User: The target is RuvC from Treponema, a nuclease that resolves Holliday junctions in DNA. What kind of site does this 70-residue minibinder occupy?

Target: MTFKREAKNNADLTPQRKSSQKRRILGIDPGLASTGWGVIDEVGSRIVHIAHGVIETTNQVEHQVRLLEIYNHILNILREYKPDEASMEALYFAKNVTSGLAVAESRGVITLCLAQNAVPLSEYSPLSIKQCVVGSARAEKKHVQQYVKILLGLTQIPNPNHAADALAVAITHTMNASTVLEFCR

Starting binder: SMLYAILRKQVRTIRKQKAGELENPERYMSDKEIKILIKNLKEFIEENDDIPKKLVKQLKSVIKELEALL

Computed backbone of the complex, before any changes:
């Protein structure tokens, strides 16, 4: 171990310098039936895949129970992976108002969980993610997913698709270090 | 594009690793991981005929640089 991370007897052994070179980022693609999540580490110029998955809920249970399930899964992810920062796809209403409202409820539950655990949150529009990944706001979703595969060094596009989208949000966050204030338009 | 910007940064770091100038070289990229990156870039170019010509040229340059480092 060159200049030992922990045992060097001089000033270069400060834990804060080591920890400031690594950021663990949680990415979230929110939804009621399916919420994608992904965890990556940014270490220098490398982006390292840690984990990903999908939280699935069924309409066979009460609506408030579905939201509780989402909350509890996010809480477990925070406890297990201890991300430094979170990133989430911003909500843009599609033509289907009903699905937009359900997504908004899931976003609220996730945001509350992050706030209770003091995890800073940044949001990115779908257009911003596409512009970041492919250089075109009109890029197809398959191009974003292929970018995720490239940058994380994966042999297959992450499955299920919501998880790949969540990883894309996390990757976008590594490129946009600026804090996005929740109160700014 | 930001994809290209990230890849340029990665190539620079791999060069430092190969030159023994990285503080923790075992934590960056193995030759196996570099080969996966090259394969993924080649597949992306081959599978997508609608990406900008400038980006294709940039990605091919990255591939060539990575191959030279192996």
């Amino acid at each position: 171990m060159t200049f030992k991370r922990e045992a060097k007897n001089n000033a270069d052994l400060t834990p804060q310098r080591k920890s400031s070179q690594k950021r663990r980022i949680l990415g979230i693609d929110p939804g009621l039936a399916s919420t994608g999540w992904g965890v990556i580490d940014e270490v220098g110029s490398r982006i390292v895949h840690i984990a990903h998955g999908v939280i699935e809920t069924t309409n066979q249970v009460e609506h408030q129970v579905r939201l509780l399930e989402i909350y509890n899964h996010i809480l477990n992810i925070l406890r297990e992976y201890k991300p430094d920062e979170a990133s989430m796809e911003a909500l843009y209403f599609a033509k289907n108002v009903t699905s937009g409202l359900a997504v908004a409820e899931s976003r609220g539950v996730i945001t509350l969980c992050l706030a209770q655990n003091a995890v800073p949150l940044s949001e990115y529009s779908p257009l911003s993610i596409k512009q970041c990944v492919v250089g075109s706001a009109r890029a197809e979703k398959k191009h974003v997913q292929q970018y995720v595969k490239i940058l994380l060094g994966l042999t297959q596009i992450p499955n299920p698709n919501h998880a790949a989208d969540a990883l894309a949000v996390a990757i976008t966050h590594t490129m946009n270090a600026s804090t996005v204030l929740e109160f700014c338009r | 594009s930001m994809l290209y910007a990230i890849l340029r940064k990665q190539v620079r770091t791999i060069r430092k690793q190969k030159a023994g100038e990285l503080e923790n070289p075992e934590r960056y990229m193995s030759d196996k991981e570099i080969k996966i990156l090259i394969k993924n870039l080649k597949e992306f170019i081959e599978e997508n005929d609608d990406i900008p010509k400038k980006l294709v040229k940039q990605l091919k340059s990255v591939i060539k640089e990575l191959e030279a480092l192996l």

Model: The binder's first two helices lie against a largely helical patch of the target, where hydrophobic Tyr147, Ile150 and Leu151 sit beside polar His143, Gln146 and Lys149. The loop between those binder helices reaches target Ser45 and Arg46. Every structure and binding effect described here is computed, not measured.

User: What does Asn24Leu do in that binder loop?

Model: It is predicted to be neutral. Asn24 has no stable partner, and leucine only grazes target Gln21 as the binder shifts. The starting design remains the incumbent, the best so far and the basis for the next mutant.

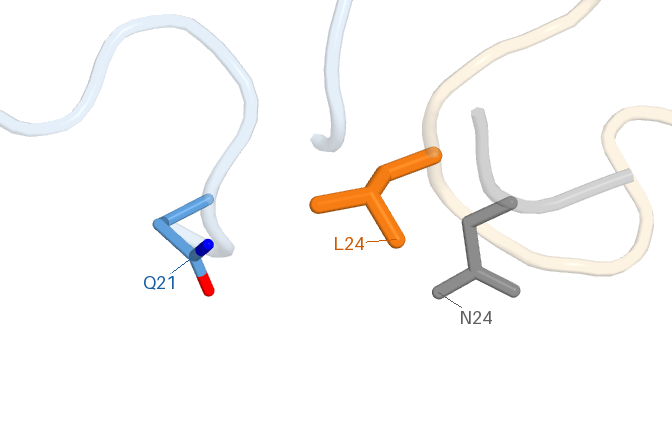
Asn24Leu near target Gln21, with the old binder laid onto the new pose, the old side chain gray, the new one orange and target residues blue. Only one of the repeated predictions is pictured each time, with dashes for its possible hydrogen bonds; the text goes by what most predictions agree on, which may be fewer bonds.

User: And Arg27Phe, in the same loop?

Model: The modelled interface is about as good as before. Unlike arginine, phenylalanine settles against target Gln21, Val43 and Gly44, but the binder moves and its Tyr28 loses contacts with target Ser45 and Arg46. Gains and losses may cancel, and the mutation is dropped.

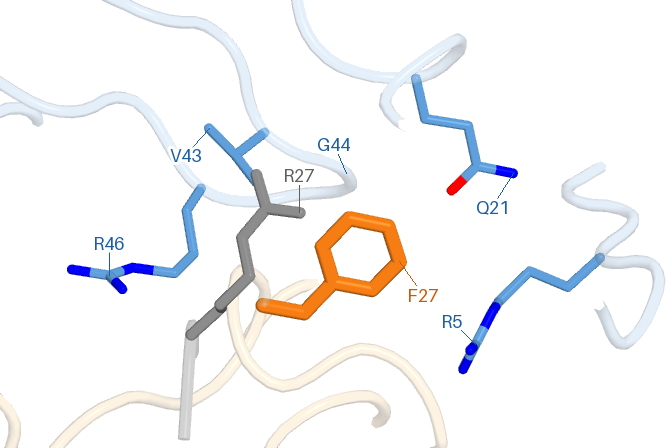
Arg27Phe near target Gln21, Val43 and Gly44, with the old binder laid onto the new pose.

User: How does Leu7Phe fare in the first helix?

Model: It is predicted to destabilize the complex, so Leu7 stays. Leucine only brushes target Leu151, whereas the ring presses on Ile150 and Leu151. The pose changes, and binder Asn40 no longer rests against target Lys149 and Ile150, suggesting that the extra bulk displaces useful packing.

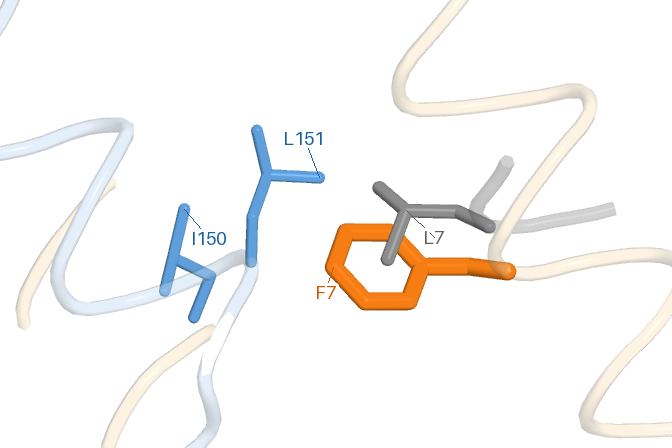
Leu7Phe beside target Ile150 and Leu151.

User: What about Leu41Ile in the second helix?

Model: That is computed to be unfavorable and is discarded. Leucine sits against target Ile150, which isoleucine hardly reaches. Branching closer to the backbone probably fits this spot less well, even though the shifted binder gains some contact through its first helix.

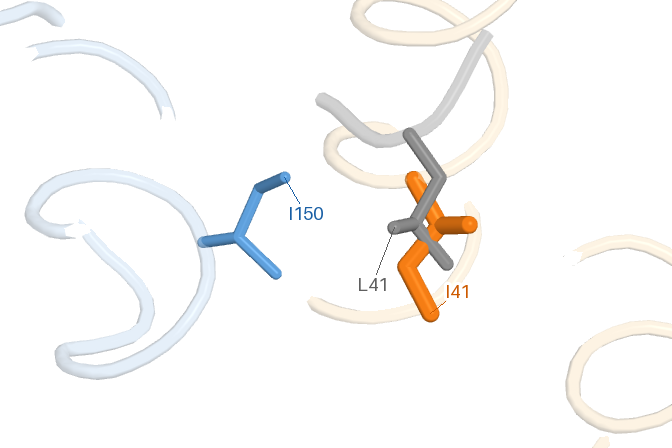
Leu41Ile beside target Ile150.

User: And Phe44Met, a turn further along?

Model: The modelled interface deteriorates, so the incumbent stands. Methionine retains phenylalanine's contacts with target Gln146 and Ile150 and adds Tyr147 in a shifted pose. Those contacts don't explain the result, though a flexible chain may fill this space less well than a rigid ring.

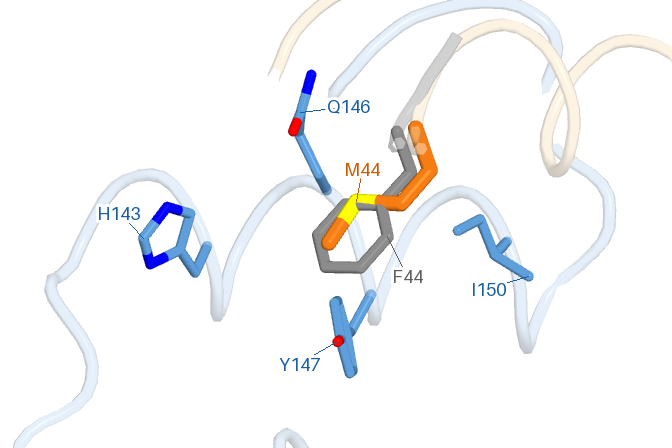
Phe44Met among target His143, Gln146, Tyr147 and Ile150.

User: What does Phe44Tyr do?

Model: It is predicted to stabilize the complex, and this mutant becomes the incumbent. Tyrosine still meets target Gln146 and Ile150, adds packing with Tyr147 and His143, and hydrogen-bonds to His143. A ring with a polar tip seems to suit this border between hydrophobic and polar surface, although the binder shifts and its Asn48 loses hydrogen bonds to His143 and Gln146.

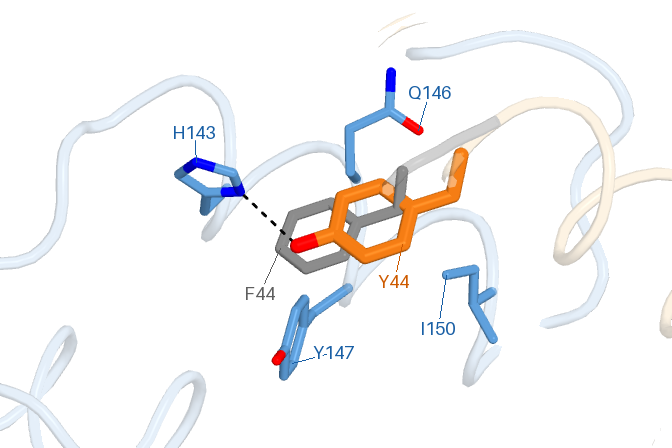
Phe44Tyr among target His143, Gln146, Tyr147 and Ile150.

User: How about Leu55Met in the third helix?

Model: It is computed to be neutral and is not kept. Either side chain only skims target Tyr147, so this position appears peripheral.

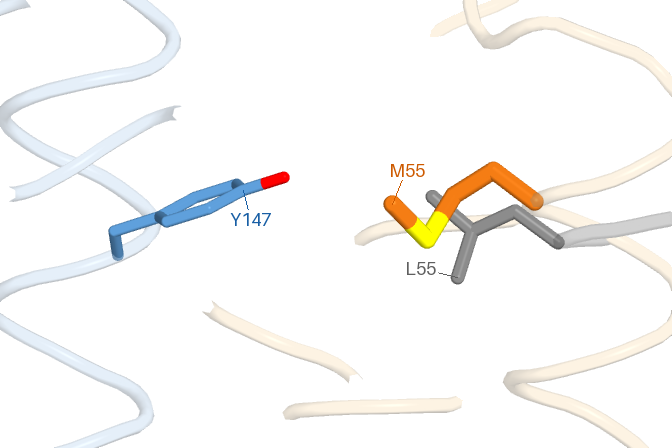
Leu55Met near target Tyr147.

User: What happens with Ile36Asn in the second helix?

Model: The modelled interface neither improves nor deteriorates, and Ile36 stays. Isoleucine lies against target Gly153, while asparagine hydrogen-bonds to that residue's backbone. A polar group must shed water to make such a bond, which may leave the exchange even.

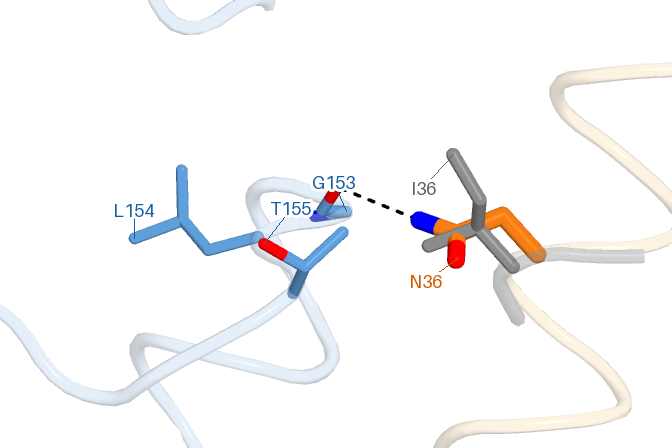
Ile36Asn beside target Gly153, Leu154 and Thr155.

User: And Asn40Arg, in the same helix?

Model: It is predicted to destabilize the complex severely and is rejected. Arginine preserves the contact with target Ile150 and the hydrogen bond to the Leu154 backbone, but loses asparagine's packing against Lys149. Binder Ile36 also comes away from target Gly153. A long, positive side chain probably fits poorly so close to the target backbone and a lysine.

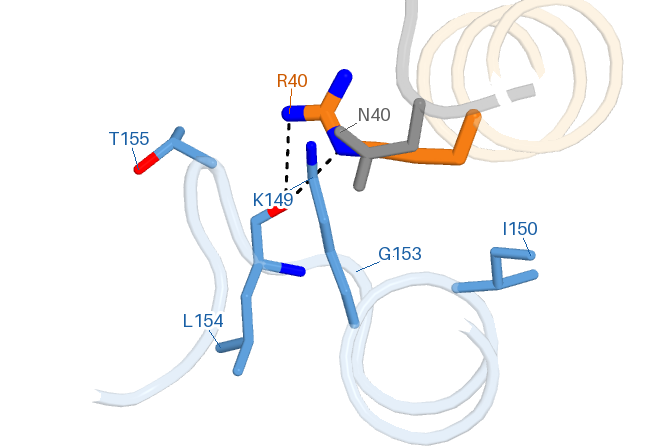
Asn40Arg among target Lys149, Ile150, Gly153 and Leu154.

User: What does Met2Thr do at the start of the first helix?

Model: It is computed to be favorable and joins Tyr44 in the incumbent. Methionine touches target Cys132 and Met175, whereas threonine in this mutant retains only Met175. The contacts don't account for the gain, though a shorter side chain may cost less to hold in place.

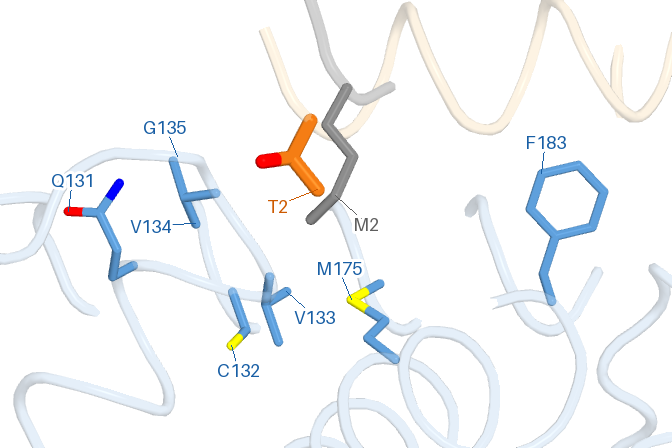
Met2Thr near target Cys132 and Met175.

User: And next door, Leu3Gln?

Model: The predicted stability of the complex is about the same, so Leu3 remains. Leucine nestles against target Tyr147, Ile150 and Leu151. Glutamine keeps Tyr147 but otherwise turns to Val133, Val134 and Gly135, hydrogen-bonding to their backbone. The binder shifts and loses packing at its Thr2, Ile6 and Tyr28, which plausibly offsets the polar gains.

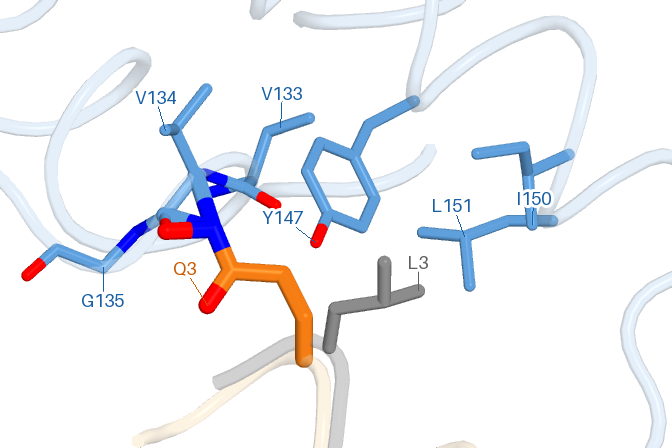
Leu3Gln among target Val133, Val134, Gly135, Tyr147, Ile150 and Leu151.

User: How does Glu33Gln fare in the second helix?

Model: It is predicted to be neutral and is left behind. Glutamate's salt bridge with target Arg46 gives way to a glancing contact, while binder Glu26 gains a backbone hydrogen bond with that arginine. Either the bridge contributes little or new contacts compensate.

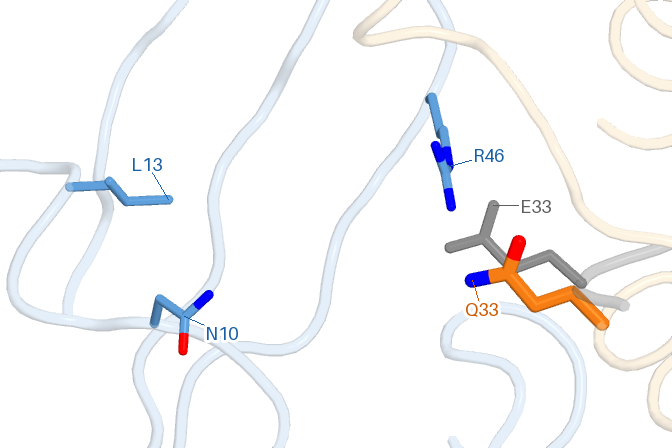
Glu33Gln near target Asn10, Leu13 and Arg46.

User: Back in the loop, what about Arg27Glu?

Model: The modelled interface improves, making this mutant the incumbent. Arginine has no lasting contact, but glutamate lies against target Val43 and Gly44, and binder Gln10 gains packing and a hydrogen bond to the backbone of target Ser45. Phenylalanine also reaches Val43 and Gly44, without benefit in the starting design, so that contact alone seems insufficient. Reversing the charge near target Arg46 may help.

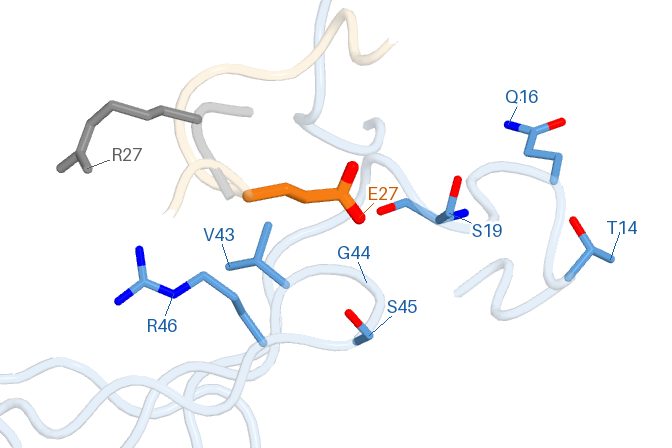
Arg27Glu near target Val43, Gly44, Ser45 and Arg46.

User: What does Glu43Gln do in the second helix?

Model: It is computed to be neither favorable nor unfavorable, and Glu43 is retained. The salt bridge with target Lys149 becomes a hydrogen bond, suggesting that an uncharged polar partner serves about equally well.

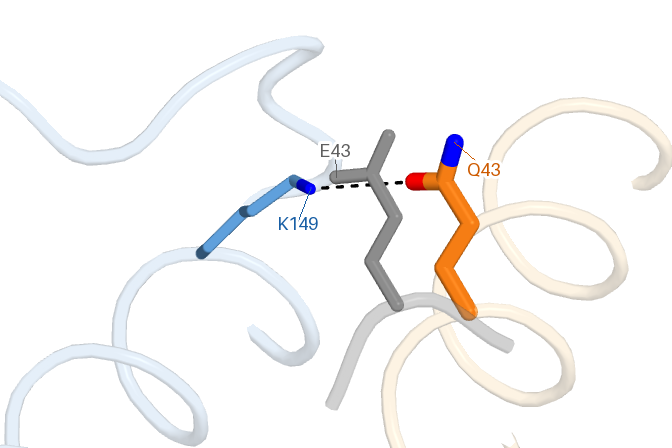
Glu43Gln beside target Lys149.

User: And the loop mutation Asn24Leu, on this incumbent?

Model: It is again predicted to be neutral and is not adopted. Here asparagine hydrogen-bonds to the backbone of target Ser20, while leucine leans on Lys18 instead. Binder Glu27 takes over from Gln10 in bonding to target Ser45, so the region seems to allow comparable alternative arrangements.

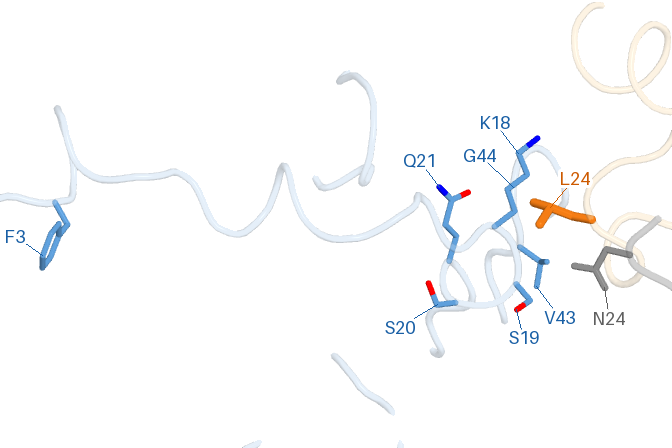
Asn24Leu near target Lys18, Ser19, Ser20 and Gln21.

User: Which design is best overall?

Model: The incumbent carrying Met2Thr, Arg27Glu and Phe44Tyr is computed to be far more favorable than the start, and its interface is predicted with confidence. In this model, binder Thr2 also touches target Cys132 and hydrogen-bonds to its backbone.

Final binder: STLYAILRKQVRTIRKQKAGELENPEEYMSDKEIKILIKNLKEYIEENDDIPKKLVKQLKSVIKELEALL

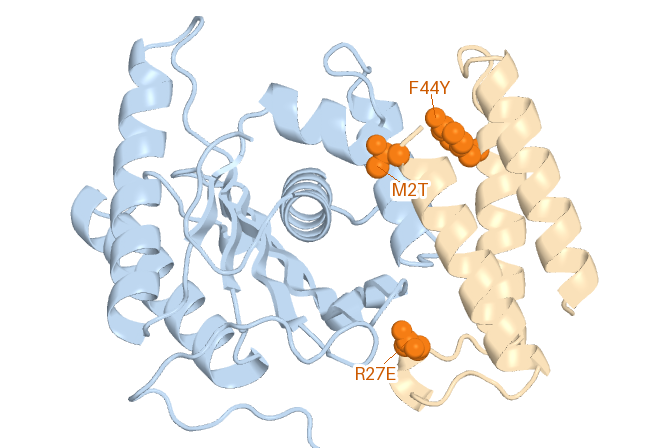
The whole final complex, with the target pale blue, the binder pale orange and the side chains changed by Met2Thr, Arg27Glu and Phe44Tyr as orange spheres.

User: So what does this target want from a binder?

Model: The predictions favor a close fit around target Ile150, carried mainly by the binder's second helix. That means compact, polar Asn40 against target Lys149 and the Leu154 backbone, leucine at 41, and tyrosine at 44, whose ring covers the hydrophobic patch while its hydroxyl can reach target His143. Toward the edges, they favor small, polar threonine at binder position 2 and acidic glutamate at 27.

They are more tolerant of the substitutions tried at binder positions 3, 24, 36 and 55, and the salt bridge from either Glu33 or Glu43 can be given up individually. What they disfavor is altered shape around the central patch: a bulky ring at binder position 7, a long positive side chain at 40, isoleucine's early branch at 41, or a flexible chain replacing the ring at 44.